The most distinctive residue of this site was a phenylalanine on a target helix, whose ring was approached by two helices of a 68-residue minibinder. The target was a Vibrionaceae protein of the Tai4 family of type VI secretion amidase immunity proteins. All structures and binding effects described here came from computation rather than measurement.

Target sequence: MEIRRLVGSIGITLCSLSATASPLSTQSDEQLFKNFALASCIATYYKGSDVAKDAITAMQGYREFSELPLESFFEVSYLLEKDDMASYKSKNGSIIELAYCVDFSNSDGVKKLYAKAKSEL

Starting binder sequence: DEELYRRFLEMAFDLMLRLAAADDKSELPELRRRLAEVEEVAAKVTHQPEVIAKRIRGARRSIAELDQ

The predicted pose of the binder on its target:
């Protein structure tokens, strides 16, 4: 019994869209700033984990590739220290740190800090 | 002046990252050493003295909280 073969070689998918220089070098200052906020939150609330250590390295990269004033990145970490996580508790009372951190990075507070930083360029 | 101020900010920023990540007292000796280095550079900077004092005060507070 002969089976018809589709020669379409499934392994021929060639998505070259991701083959740029450093991924950080293609991000806008706004995206770098929001990603810095996310990484800062992860570094804070996942202390002692391997992911927190990676987050610290990421924070350095997001700052280094940004043209924004270094002082603006300080303000993000300060904002994080003052923010309230109480509303992100699960039904068991556990904090949902990941949900909080994603929302923090997209928060009005972070957006306002970015706008201030951009106006100071 | 401004070059020293930027160096201060870079060192203070690195210390802030390490304080944010720190989770046990075994890190205190290294954190205190880094704070001393930051303070040494800060003493040479004349630009933005209130900003400098605020960052140092914050770092000292974070170290004290970890030490508790």
């Amino acid at each position: 019994m002969e089976i018809r073969r589709l020669v379409g070689s499934i392994g021929i998918t060639l998505c070259s869209l991701s083959a740029t220089a450093s991924p950080l070098s293609t991000q806008s200052d706004e995206q770098l700033f929001k990603n810095f906020a996310l990484a800062s939150c992860i570094a804070t609330y996942y202390k002692g984990s391997d992911v927190a250590k990676d987050a610290i390295t990421a924070m350095q990269g997001y700052r280094e590739f940004s043209e924004l004033p270094l002082e603006s990145f300080f303000e993000v970490s300060y904002l994080l220290e003052k923010d309230d996580m109480a509303s992100y508790k699960s039904k068991n009372g556990s904090i949902i740190e990941l949900a909080y951190c994603v929302d923090f990075s997209n928060s009005d507070g972070v957006k306002k800090l970015y706008a201030k930083a951009k106006s100071e360029l | 002046d401004e070059e020293l101020y930027r160096r201060f900010l870079e060192m203070a920023f690195d210390l802030m990252l390490r304080l944010a990540a720190a989770d046990d007292k075994s890190e205190l000796p290294e954190l205190r050493r880094r704070l001393a280095e930051v303070e040494e550079v800060a003493a040479k900077v004349t630009h933005q003295p209130e900003v400098i004092a605020k960052r140092i005060r914050g770092a000292r507070r974070s170290i004290a909280e970890l030490d508790q």

That phenylalanine, Phe74, met binder Ala12, Phe13 and Met16 from helix 1 and Arg55 from helix 3. Target Ile56 and Met59 offered more nonpolar surface, while Lys47, Arg63, Glu71 and Glu75 made polar contacts. Below, edited residues always belong to the binder.

## Variant 1: Asp23 to Gln

Asp23, in the loop after helix 1, rested against target Lys47. Upon the edit to Gln, the complex was predicted to form about as readily, and the starting sequence remained the working design. Gln23 touched target Gly48 instead, suggesting that the negative charge mattered little here.

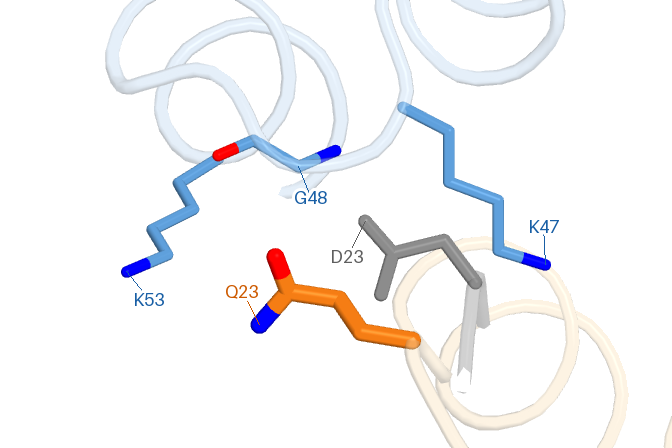
Asp23 to Gln near target Lys47, Gly48 and Lys53, with the old side chain gray, the new one orange and target residues blue. In every panel, a dashed line is a polar contact in that particular model; the text follows the consensus of the predictions, so the two can differ.

## Variant 2: Glu10 to Trp, Met16 to Leu, Ala21 to Asp

In helix 1, Glu10 formed a salt bridge with target Arg63 and touched Leu70, Met16 lay against target Phe74, and Ala21 met target Ile56. Set against the working design, this variant was a weaker predicted binder and was dropped. It could not be placed reliably on the target. Losing the salt bridge or putting a charge beside Ile56 could have been costly, but neither was tested alone.

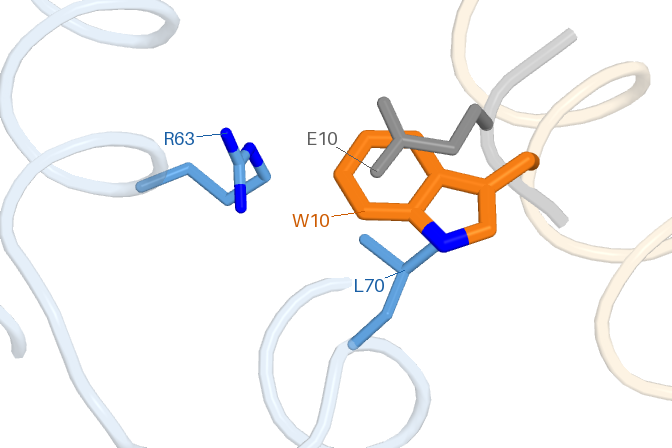
Glu10 to Trp, with target Arg63 and Leu70.

## Variant 3: Arg55 to His

Arg55 leaned on target Phe74 and paired with Glu75. With His in its place, computed binding held roughly steady, and Arg was kept. His55 touched Phe74 and both packed against and hydrogen-bonded to target Tyr78, perhaps offsetting the lost salt bridge.

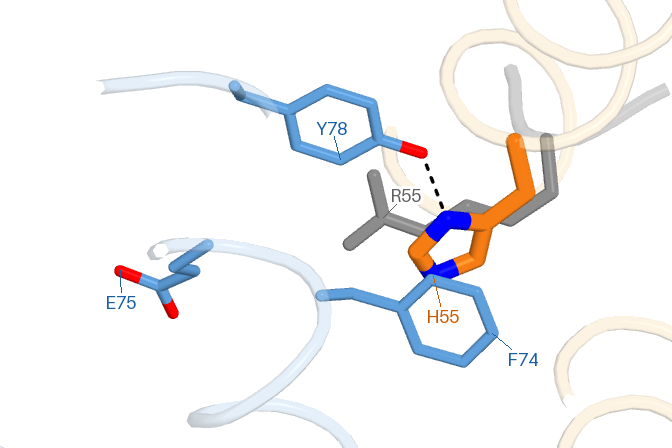
Arg55 to His, with target Phe74, Glu75 and Tyr78.

## Variant 4: Phe13 to Leu, Asp23 to Tyr, Arg55 to Tyr

Phe13 sat among target Phe36, Arg63, Leu70 and Phe74, while Asp23 touched Lys47 and Arg55 engaged Phe74 and Glu75. Together the edits left predicted binding much as it was, and none was adopted. Leu13 contacted target Arg63, Phe73 and Phe74; Tyr23 reached Lys47 and Gly48; Tyr55 lay against Phe74 and Tyr78. A smaller hydrophobic residue seemed tolerable at position 13, although gains elsewhere could have masked a loss.

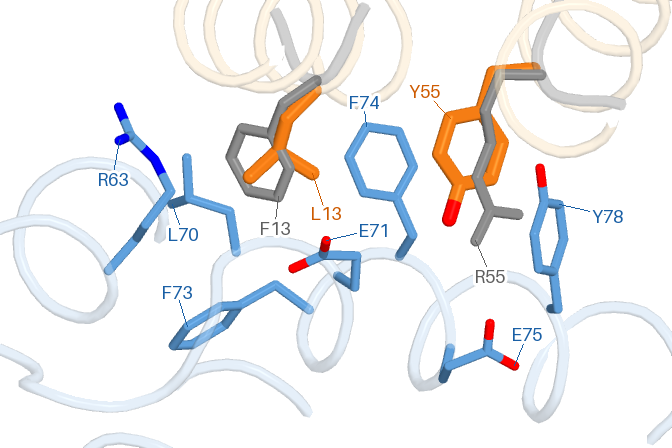
Phe13 to Leu and Arg55 to Tyr, with target residues including Arg63, Phe73, Phe74 and Tyr78.

## Variant 5: Leu17 to Phe

Leu17, in helix 1, nestled against target Ile56 and Met59. The model indicated that Phe weakened the interface, so Leu stayed. No dependable bound arrangement emerged. The rigid ring may have fitted this aliphatic patch poorly despite being hydrophobic.

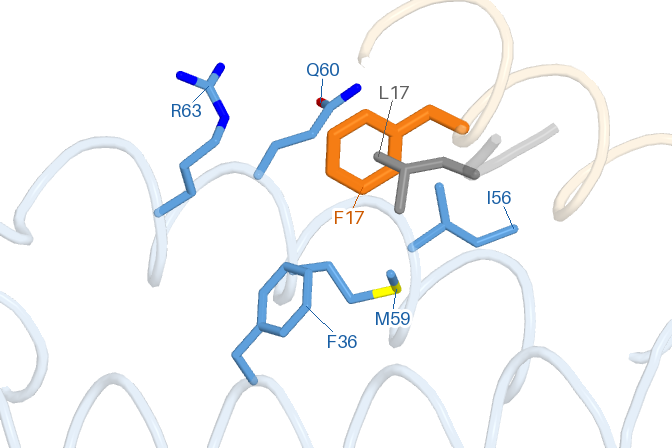
Leu17 to Phe, with target Phe36, Ile56, Met59, Gln60 and Arg63.

## Variant 6: Ala12 to Tyr

The methyl group of Ala12 touched target Phe74. The computed verdict on Tyr was reduced binding, and the edit was discarded. The variant's position on the target was uncertain. Where a methyl already reached Phe74, there was probably too little room for a ring.

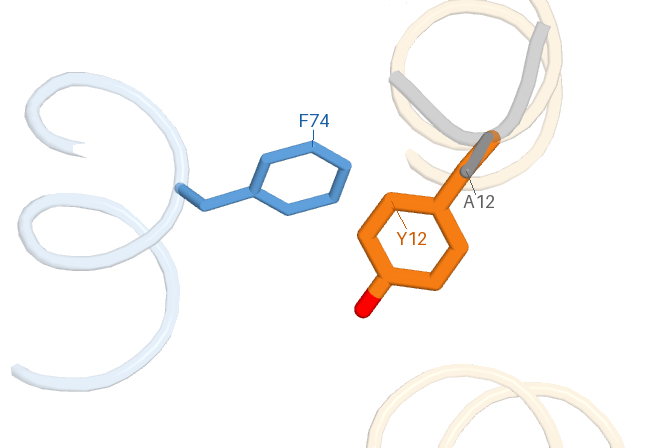
Ala12 to Tyr beside target Phe74, with the variant laid onto the earlier design's pose.

## Variant 7: Met16 to Ala

Met16 extended from helix 1 to target Phe74. Upon shortening it to Ala, the complex was predicted to form less readily, and Met was retained. No convincing pose was found. Ala presumably left the ring partly uncovered.

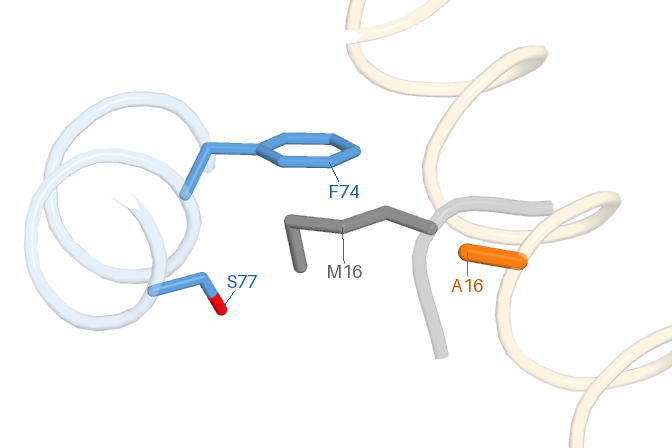
Met16 to Ala, with target Phe74 and Ser77.

## Variant 8: Ala20 to Ser

Ala20, late in helix 1, only grazed target Ala43 and Lys47. The Ser variant was predicted to bind about as well as the working design and was not taken up. Ser20 brushed the same residues and target Ile56, apparently still too small to engage them firmly.

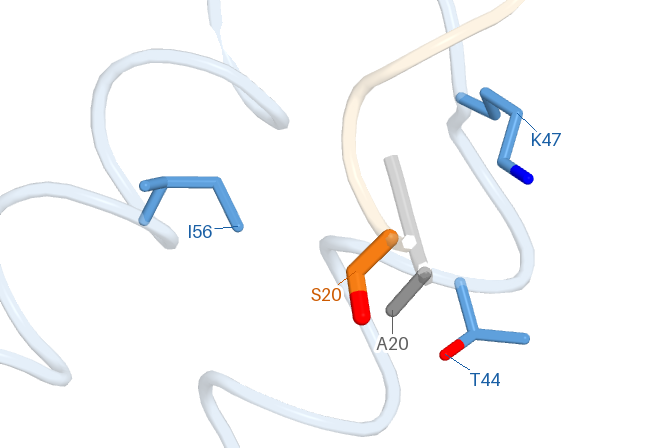
Ala20 to Ser, with target Thr44, Lys47 and Ile56.

## Variant 9: Met16 to Thr

This edit again replaced the methionine lying on target Phe74. With Thr, modelled binding deteriorated, so the working design stood. The complex could not be modelled with confidence. Like Ala, Thr probably lacked reach, and it is also more polar than Met and less suited to a helix.

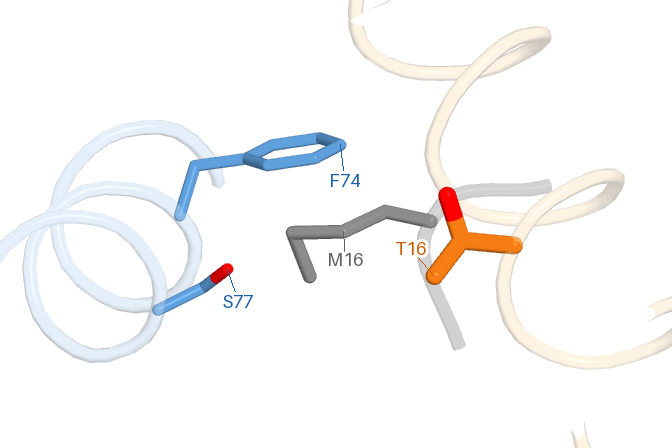
Met16 to Thr, with target Phe74 and Ser77.

## Variant 10: Ala12 to Gln, Leu17 to Gln, Ala21 to Met

Ala12 touched target Phe74, Leu17 touched Ile56 and Met59, and Ala21 also met Ile56. The combined edits weakened predicted binding and were rejected. The variant had no reliable placement. Polar amides at nonpolar contacts, or crowding at positions 12 and 21, were plausible causes that could not be separated.

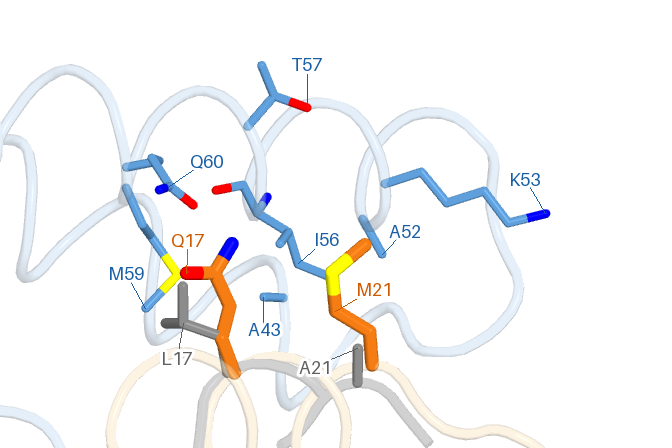
Leu17 to Gln and Ala21 to Met near target Ile56, Met59 and Gln60, with the variant laid onto the earlier design's pose.

## Variant 11: Pro49 to Lys

Pro49, early in helix 3, had no consistent contact with the target. In the model, Lys strengthened the interface, and this variant became the working design. Lys49 made no lasting contact either, so direct interactions did not explain the gain. Removing proline may have altered how helix 3 sat.

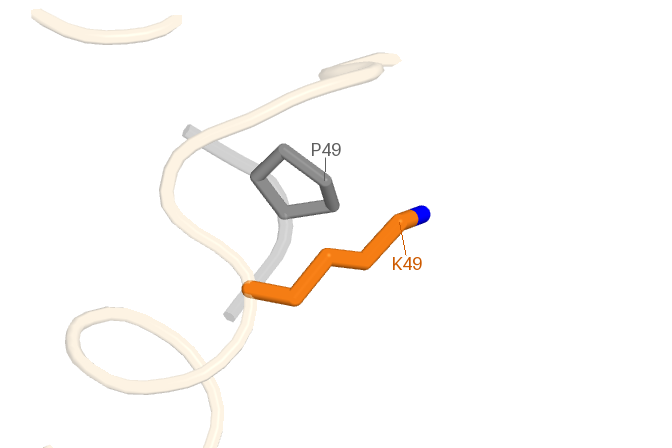
Pro49 to Lys, with no target residue close enough to be drawn.

## Variant 12: Arg55 to Ile

In the new working design, Arg55 still touched target Phe74 but no longer paired with Glu75. The predicted verdict on Ile was greatly improved binding, and the edit was carried forward. Ile55 lay against Phe74, while binder Tyr5 gained packing on target Glu71 and binder Ala12 regained it on Phe74. A compact aliphatic group may have let both helices settle around the ring. His and Tyr had brought no such gain, though both were tried with Pro49, and Tyr alongside other edits.

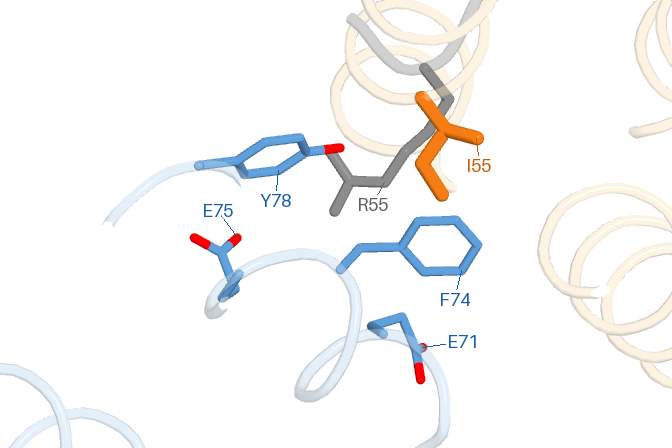
Arg55 to Ile, with target Glu71, Phe74, Glu75 and Tyr78.

## Variant 13: Leu17 to Ala

Leu17 now contacted target Gln60 as well as Ile56 and Met59. Upon the edit to Ala, the complex was predicted to form far less readily, and Leu was kept. No trustworthy pose remained. Ala likely left a gap; taken with the Phe result, this suggested that size and shape both mattered.

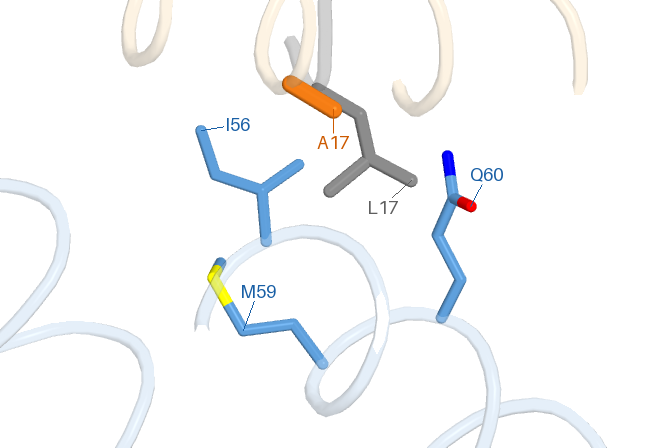
Leu17 to Ala, with target Ile56, Met59 and Gln60.

## Variant 14: Met16 to Leu, Ala20 to Leu, Gly58 to His

Met16 rested on target Phe74. Ala20 now touched target Ile56 and made a backbone hydrogen bond to Lys47, while Gly58, in helix 3, had no regular partner. This variant was a stronger predicted binder than the working design and replaced it.

Leu16 maintained the Phe74 contact, and Leu20 kept the contacts of Ala while reaching target Met59. His58 packed against target Tyr78 and hydrogen-bonded to Glu81, and binder Ile55 gained a backbone hydrogen bond to Tyr78. The broader interface probably helped, but no single edit could be credited. Leu16, also present in variant 2, was evidently acceptable in this setting.

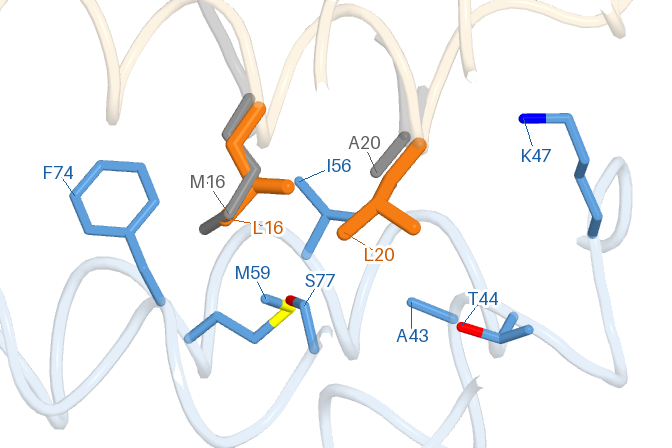
Ala20 to Leu and Met16 to Leu, with target residues including Lys47, Ile56, Met59 and Phe74.

## Variant 15: Lys54 to Arg

Lys54, in helix 3, formed a salt bridge with target Glu75 and lay along Tyr78. With Arg, predicted binding held about steady, and Lys stayed. Arg54 kept only the Tyr78 contact, suggesting that the salt bridge contributed little.

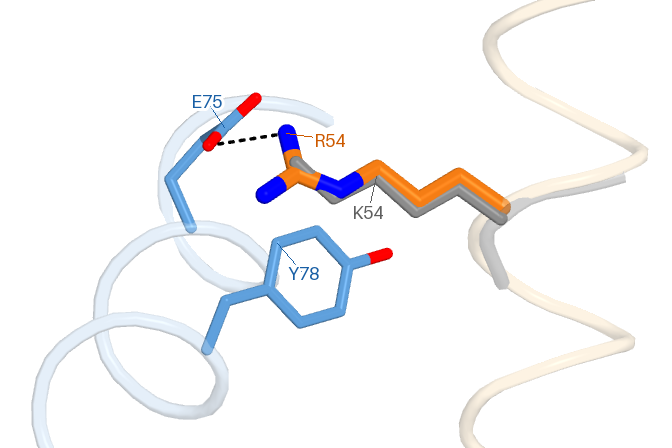
Lys54 to Arg, with target Glu75 and Tyr78.

## Variant 16: Leu9 to Phe, Phe13 to Tyr, Leu19 to Thr

In helix 1, Leu9 touched target Leu70 and Glu71, Phe13 sat among Phe36, Arg63, Leu70 and Phe74, and Leu19 made a backbone hydrogen bond to Lys47. These edits greatly weakened computed binding and were dropped.

The old contacts nevertheless persisted. Phe9 also reached target Phe74, Tyr13 hydrogen-bonded to the backbone of target Met59, and binder His58 gained packing on Glu81. The contacts therefore did not explain the loss. Crowding, a buried hydroxyl or a less stable helix were all possible.

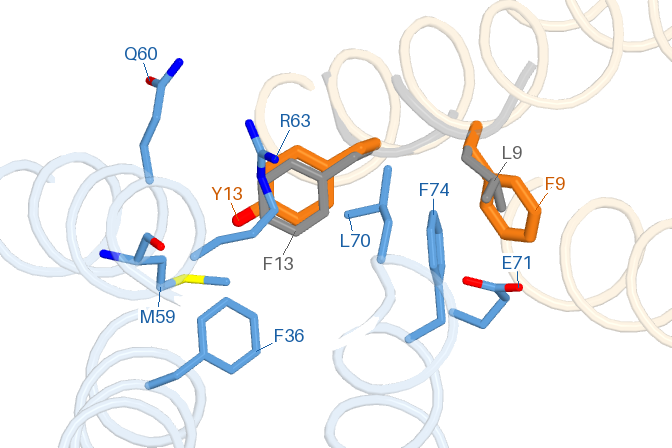
Phe13 to Tyr and Leu9 to Phe, with target residues including Phe36, Met59, Leu70 and Phe74.

## The final design and the target's preferences

Variant 14 was the best overall, carrying Met16 to Leu, Ala20 to Leu, Pro49 to Lys, Arg55 to Ile and Gly58 to His. Its interface was modelled confidently, and its predicted binding was far better than at the start.

Final binder sequence: DEELYRRFLEMAFDLLLRLLAADDKSELPELRRRLAEVEEVAAKVTHQKEVIAKIIRHARRSIAELDQ

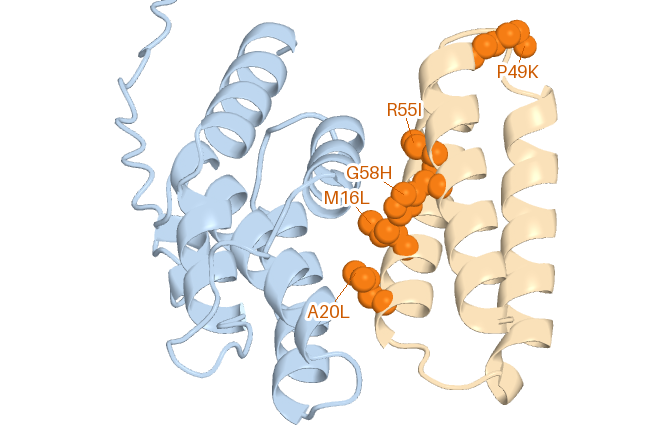
The whole final complex, with the target pale blue, the binder pale orange and side chains that differ from the start as orange spheres.

The predictions favored a close-fitting nonpolar surround for target Phe74: on the binder, small Ala at position 12, Phe at 13 (or possibly Leu), Met or Leu at 16, and Ile at 55. Against target Ile56 and Met59, they favored Leu at 17. Leu20 on that same patch and His58 beside target Tyr78 and Glu81 were supported only jointly with Leu16, and Lys49 helped without a steady contact.

Binder Glu10 and Arg61 formed salt bridges with target Arg63 and Glu81, but neither was tested alone, while positions 23 and 54 tolerated the edits tried. The predictions argued against bulk at 12, short side chains at 16, shrinking or enlarging Leu17, and combining Phe9, Tyr13 and Thr19.